# Mutating a nanobody against a Synergistales cell division protein

## The starting design

The starting design is a 116-residue nanobody modelled against a cell division protein from Synergistales. Every structure here is a prediction, and every binding outcome is computed from those structures rather than measured.

Target sequence: MKNPGSDHRAIVLGEQIFVDLWALLGFEGVVCEDPSSVGEILKTLLDGSVSLVVVEEGWFEKVPEFVRNRLSKMQKPVWVAFPGLKSSLG

Starting nanobody: QVQLQESGGGLVQAGGSLRLSCVASGRGFSSHSVVWFRQAPGKERKFVAAISDGGILYAESVKGRFTISRDNAKNTVHLQMNSLKPEDTAVYYCHSTDTVNAREYWGKGTQVTVSS

The two are predicted to dock like this:
Amino acid sequence: MKNPGSDHRAIVLGEQIFVDLWALLGFEGVVCEDPSSVGEILKTLLDGSVSLVVVEEGWFEKVPEFVRNRLSKMQKPVWVAFPGLKSSLG
Amino acid sequence: QVQLQESGGGLVQAGGSLRLSCVASGRGFSSHSVVWFRQAPGKERKFVAAISDGGILYAESVKGRFTISRDNAKNTVHLQMNSLKPEDTAVYYCHSTDTVNAREYWGKGTQVTVSS
């Protein structure tokens, strides 16, 4: 059972289907269907307890570029983009 | 624009050590997050360790045994694997995310085999 205040929390962020896929790797999920709305949940992700956030490449590309640029300069969390099942299925 | 090449895999006895390397060509690892994954035969690909400018993360199964590090001068990320167990046997893949440009890259993988 993981401690809620752990500095090693890893989160998968994105559409429901992507979140469900990555839960098999042990990541807890946060659903955000519209990438342009990610700002509404950033406070949750930036509370200091999250070390890694996994996102789908196609979803992440739709996050506004100025947001992605700021995220790249932050000490925490680490942002990791992966290919999505939806883009594979067309 | 970025190509990744893993090296350092091989056959080792349980309790032994290996050091994997992931070398980026082209633009290198500036602003990238680099992650090691592994995939055992017949199993799904699993997270091992990650490194970026902001931090380091390990899977619980490797904490205290594996160390990830980055050498920006050589555009290289290393995974030092100590106290190896047969269950560490897998193909190890290097993955990189360019956060600014929202692009991701994979290496071809390197085989690690740990015999008892």

Residues are numbered sequentially along each chain, not by an antibody scheme.

The nanobody lies along the target's V78–F82 strand. Binder residue S33 hydrogen bonds to the backbone of target W79, and binder H95 and T97 to that of A81. Framework residues F37 and W106 cover target F82, while F47 and CDR2 residue L57 meet target L52. CDR3 extends to a helical patch comprising the target's E57, F60, E61, R68 and S72.

Each variant is compared with its parent, the best design at that point. All mutations are in the binder.

## G54N/L57F/E104D

In CDR2, G54 grazes the target's M74–K76 stretch and L57 rests on target H8 and L52. In CDR3, E104 lies against target E57, A81, F82 and P83, with a backbone hydrogen bond to E57. Predicted affinity falls, and no reliable pose emerges. Aspartate keeps a negative charge near E57, but the three effects cannot be separated.

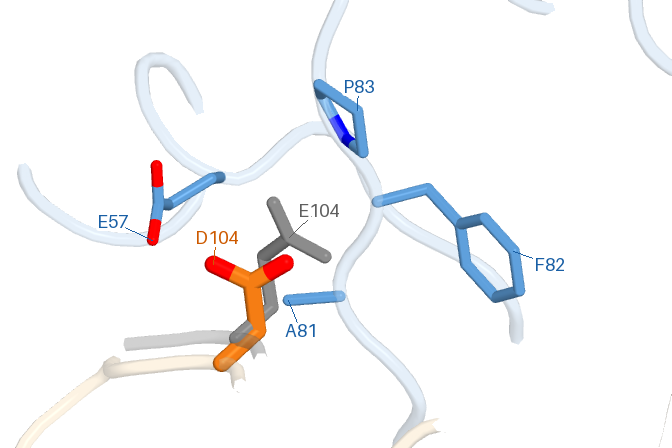
E104D laid onto the parent's pose near target E57, A81, F82 and P83, with the old side chain gray, the new one orange and target residues blue. Only one of the repeated predictions is pictured each time, with dashes for its possible hydrogen bonds; the text counts only contacts that most of the models share.

## R103I

CDR3 residue R103 forms a salt bridge with target E61. With isoleucine here, computed binding goes down and the placement becomes uncertain. A hydrocarbon side chain cannot pair with glutamate, which probably accounts for the loss.

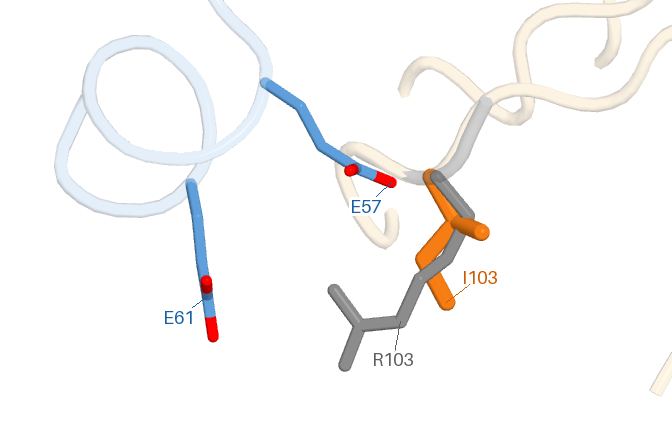
R103I with target E57 and E61.

## E104R

This mutation reverses the charge of E104, which sits close to the like-charged target E57. Predicted binding is reduced, with no dependable pose. Arginine could in principle pair with E57, so the result suggests that its bulk matters more than its charge.

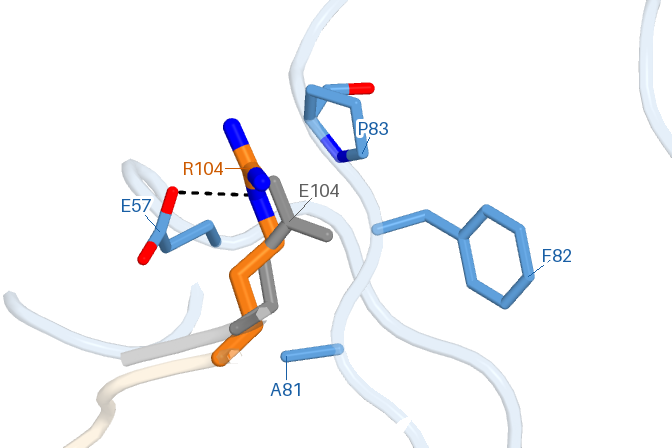
E104R beside target E57, A81, F82 and P83.

## G54L/G55K/A102R

CDR2 glycines 54 and 55 both skim the target near Q75, while A102 in CDR3 nestles against target F60, E61 and R68. Predicted affinity decreases, and the complex is not modelled with confidence. All three mutations add bulk and two add positive charge near basic target residues, so several causes are plausible.

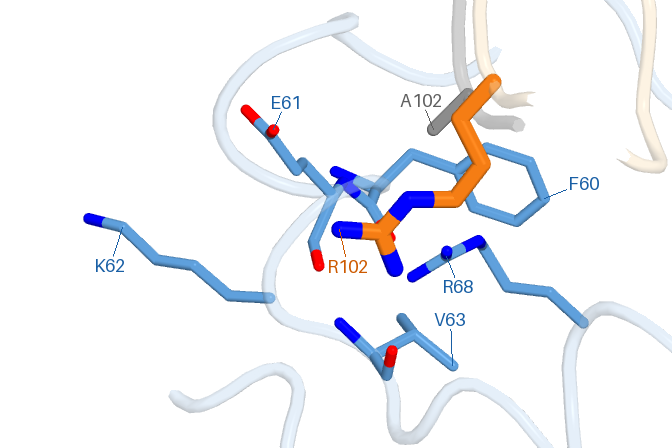
A102R laid onto the parent's pose near target F60, E61 and R68.

## S33Y

In CDR1, S33 hydrogen bonds to the backbone of target W79. Tyrosine lowers predicted affinity and leaves the pose unresolved. A large ring probably does not fit this close to the strand.

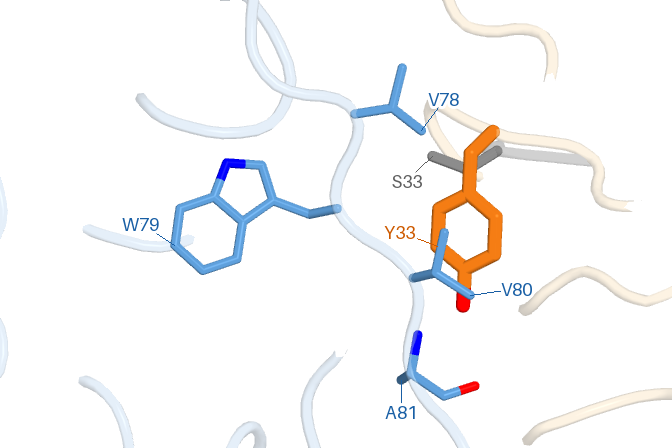
S33Y overlaid on the parent's pose along target V78–A81.

## E104Y

Tyrosine replaces the glutamate lying between target E57 and A81–P83. Computed binding goes down, without a trustworthy pose. Removing the charge is therefore not enough, at least when the replacement is large.

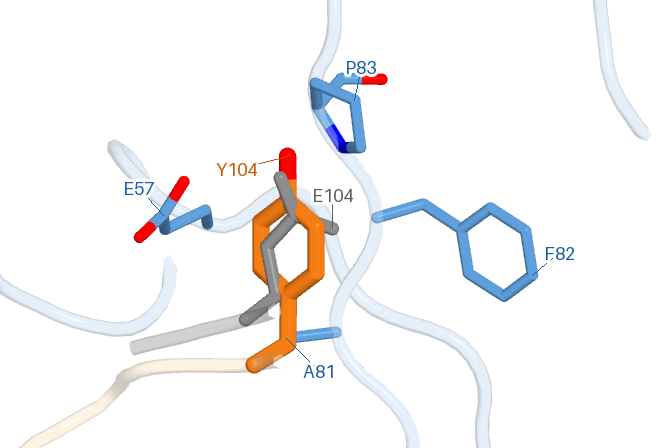
E104Y with target E57, A81, F82 and P83.

## G54P

G54 makes only glancing contact with target M74, Q75 and K76. Predicted affinity falls with proline, and no clear binding mode remains. Proline restricts the backbone and may exclude a CDR2 conformation that glycine allows.

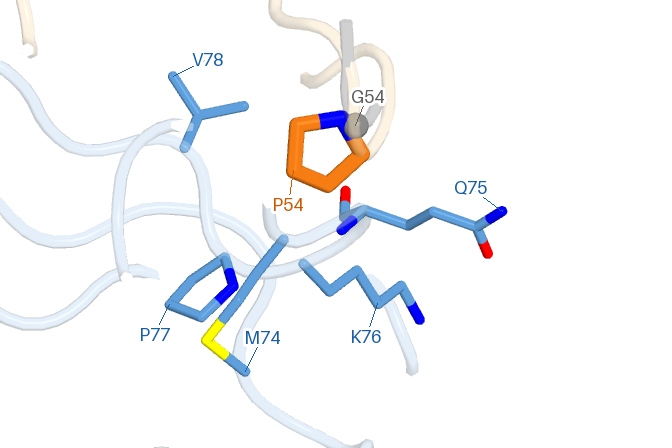
G54P laid onto the parent's pose beside target M74–V78.

## L57N/V100L/R103L

L57 contacts target H8 and L52, the V100 backbone hydrogen bonds to target R68, and R103 pairs with target E61. Predicted binding is reduced and the pose is uncertain. Losing the salt bridge could contribute, as could a polar residue at 57, but the variant isolates neither.

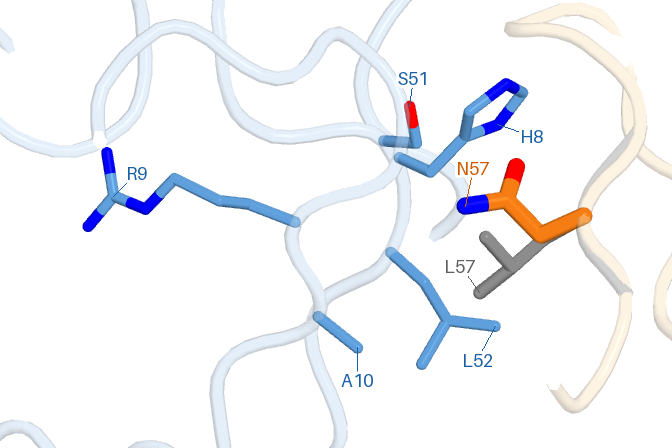
L57N overlaid on the parent's pose near target H8, A10, S51 and L52.

## G54S

Serine adds a small polar side chain where G54 brushes target M74–K76. Predicted affinity decreases, and the nanobody finds no convincing placement. The slight contacts do not explain this, but together with proline it suggests a need for glycine's flexibility or lack of bulk.

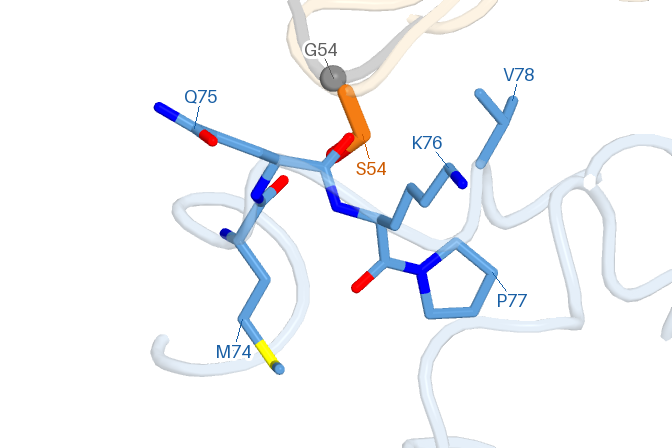
G54S laid onto the parent's pose beside target M74–V78.

## E104A

Alanine trims E104 to a methyl group, removing the carboxylate beside target E57. Predicted affinity rises, and this variant becomes the parent.

A104 keeps the backbone hydrogen bond to E57 and still touches target A81, though no longer F82 or P83. Elsewhere, binder F37 and H95 replace V35 and T97 against target V80, and A50 replaces S52 against V78. Alanine likely relieves charge repulsion without the bulk of arginine or tyrosine.

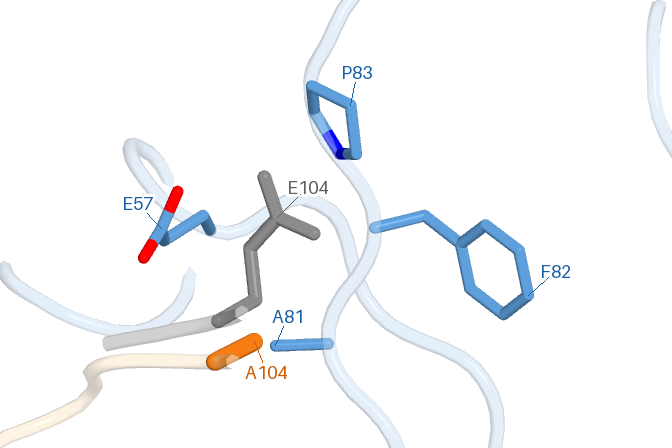
E104A beside target E57, A81, F82 and P83.

## A104V

Valine enlarges A104, which touches target A81 and bonds through its backbone to E57. Computed binding goes down sharply, and confidence in the pose is lost. Branching so near the backbone probably crowds the site.

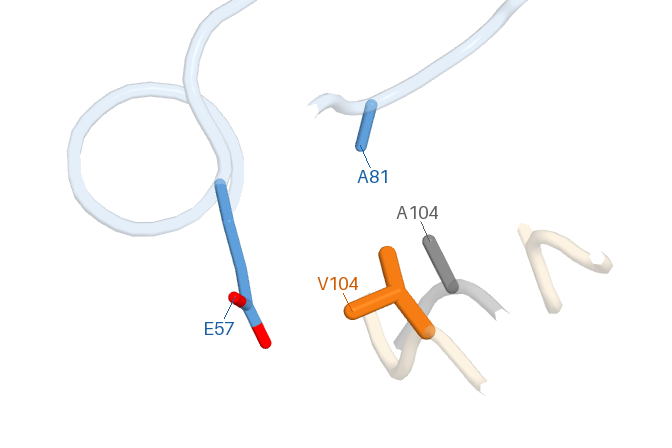
A104V with target E57 and A81.

## A50N

CDR2 residue A50 rests against target V78. With asparagine, predicted binding is essentially unchanged, and the parent is retained. N50 keeps the V78 contact, while binder S33 loses its hydrogen bond to W79 at little apparent net cost.

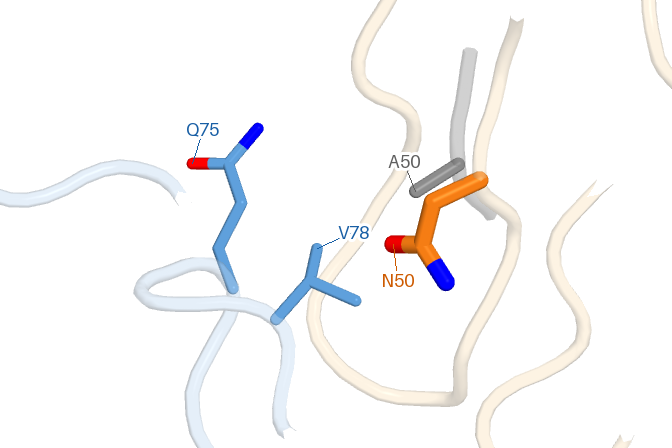
A50N near target Q75 and V78.

## A50N/T97Q/T99I

Here A50N, beside target V78, accompanies two CDR3 mutations. T97 touches target W79 and hydrogen bonds to the A81 backbone. T99 contacts target F60, L71 and S72, with a backbone hydrogen bond to R68. Predicted affinity falls.

Q97 keeps the A81 bond but leaves W79, and I99 trades L71 for packing against R68. The binder also loses the S33 bond to W79 and the L57 contact with S51. Since A50N alone is neutral, the CDR3 mutations or the combination are probably responsible.

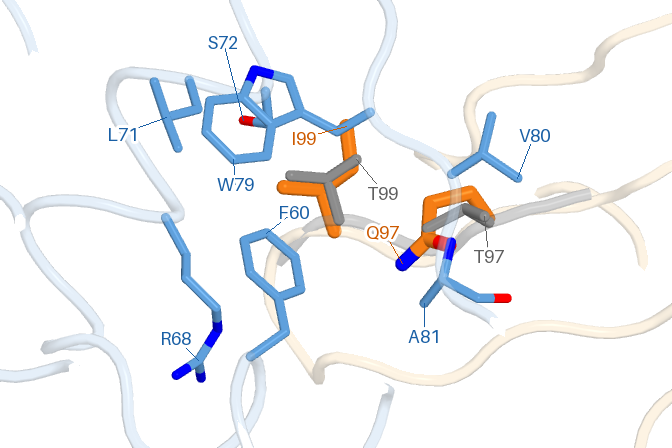
T99I and T97Q among target F60, R68, L71, S72 and W79–A81.

## S52A/L57Q/T97G

In the parent, S52 grazes target M74 and Q75, L57 lies against S51, K76 and V78, and T97 engages W79 and A81. Predicted binding is greatly reduced, with no credible pose. Glycine cannot supply the hydroxyl of T97, and glutamine makes position 57 polar, but their separate costs are unknown.

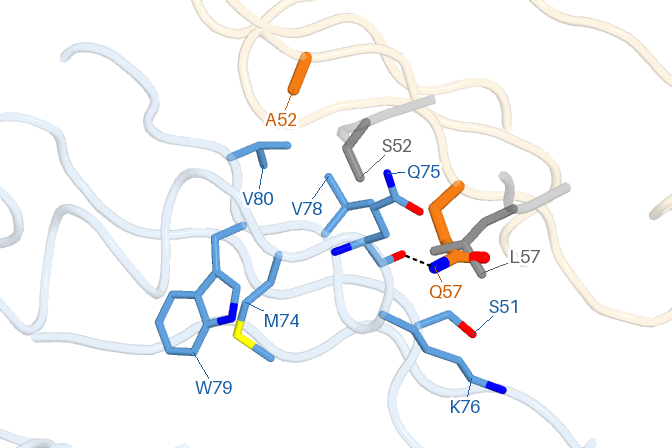
L57Q and S52A with target S51, M74–K76 and V78–V80.

## T99I

This variant changes only T99, which faces target F60, L71 and S72. Predicted affinity stays about level, so the mutation is not carried forward.

I99 keeps those contacts and the backbone bond to R68, and it reaches target W79. The pose shifts, however, and binder A50 leaves V78, possibly offsetting the added packing. This points to T97Q, alone or in combination, as the likely liability in A50N/T97Q/T99I.

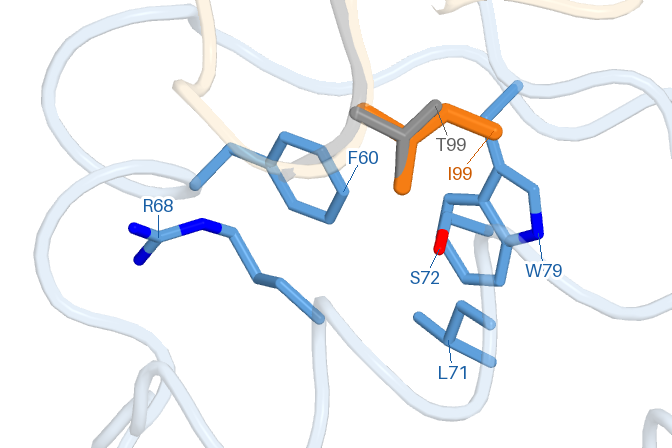
T99I among target F60, R68, L71, S72 and W79.

## A104G

Glycine removes the methyl group with which A104 touches target A81. Computed binding holds steady, and alanine stays. The A81 contact disappears, but the backbone bond to E57 persists and binder T97 regains target V80. Small size seems to matter more here than side-chain packing.

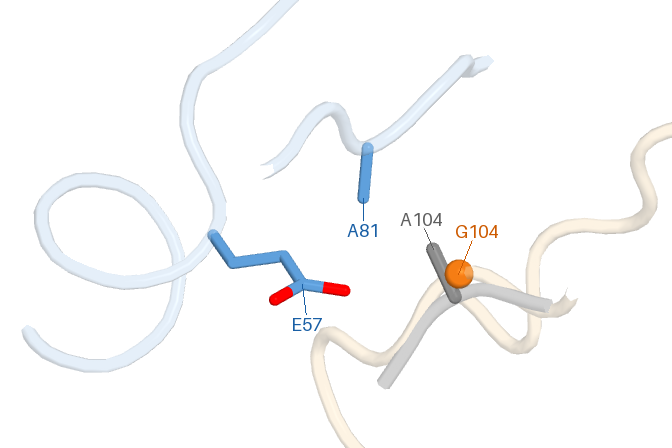
A104G with target E57 and A81.

## S33G/A50N/L57F

S33 hydrogen bonds to the target's W79 backbone, A50 touches V78, and L57 contacts S51, K76 and V78. Predicted affinity increases, and all three mutations pass to the new parent.

The pose shifts, placing F57 against target H8, A10 and S51, while G33 and N50 make only light contact. Binder V35 gains target V80, R45 reaches F82, and S52 hydrogen bonds to the Q75 backbone, although T97 stops packing against W79. The aromatic ring and the room freed at 33 may together allow a better fit, but no single mutation can be credited. L57F also appeared in G54N/L57F/E104D, where its companions or the different parent may explain the opposite outcome.

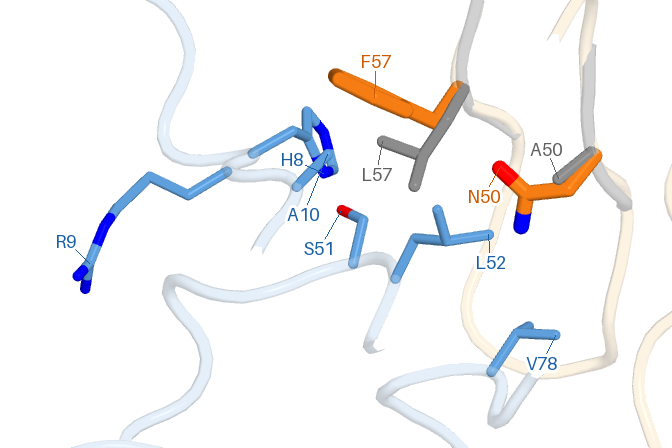
L57F and A50N near target H8, A10, S51, L52 and V78, with the old binder laid onto the new pose.

## G55D

CDR2 residue G55 has no persistent target contact in the parent. With aspartate, predicted affinity rises substantially, and the variant becomes the parent.

D55 hydrogen bonds to target S51 and lies against K76, forming a salt bridge with it. Binder N50 now packs against V78 and T99 bonds to the S72 backbone, while G54 loses a backbone bond to Q75. The gain most likely comes from placing a carboxylate where both a hydroxyl and a positive charge can meet it.

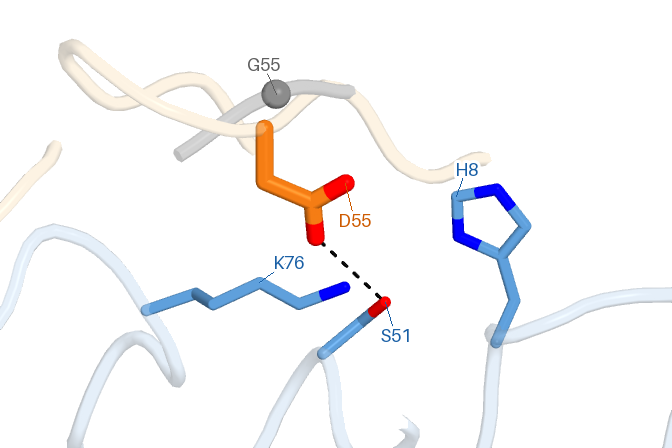
G55D with target H8, S51 and K76.

## G33A/V35A/T97S

G33 lightly brushes target V78, V35 rests on V80, and T97 hydrogen bonds to the backbone of W79 and A81. Computed binding goes down steeply, leaving no reliable pose. Each mutation is modest, but all face the same strand. Crowding at 33, lost packing at 35 or a more mobile hydroxyl at 97 could each contribute.

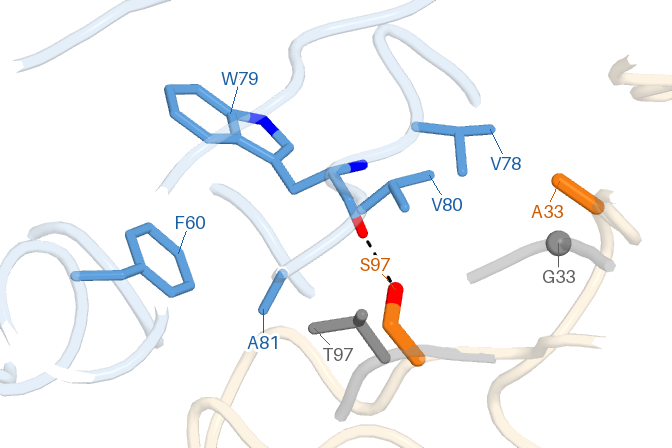
T97S and G33A with target F60 and V78–A81.

## The final design

The best design is S33G/A50N/G55D/L57F/E104A. Its interface is modelled with confidence, and its predicted binding is much improved over the start.

Final nanobody: QVQLQESGGGLVQAGGSLRLSCVASGRGFSSHGVVWFRQAPGKERKFVANISDGDIFYAESVKGRFTISRDNAKNTVHLQMNSLKPEDTAVYYCHSTDTVNARAYWGKGTQVTVSS

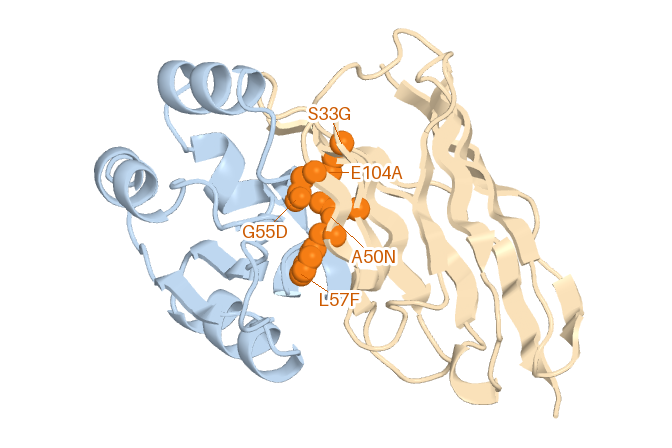
The final complex, with the target pale blue, the binder pale orange and side chains that differ from the start as orange spheres.

## What the predictions favor

The target's V78–F82 strand carries the modelled interface. Binder V35, F37, R45, H95 and W106 cover V80 and F82, and T97 hydrogen bonds to the strand's backbone. Every variant altering T97 lowers predicted affinity, though none alters it alone. On the helical patch, T99, V100 and the small A102 engage target F60, R68 and their neighbors, and position 99 also tolerates isoleucine.

The predictions favor aspartate at binder position 55, facing target S51 and K76, and a very small uncharged residue at 104, beside target E57 and A81. Phenylalanine at 57, against target H8 and A10, is supported only together with G33 and N50.

They disfavor large, branched or charged side chains at 104, a bulky ring at 33, and replacing G54. Hydrophobic replacement of R103 is also unfavorable in the starting design, although its salt bridge with target E61 is not among the final design's main contacts.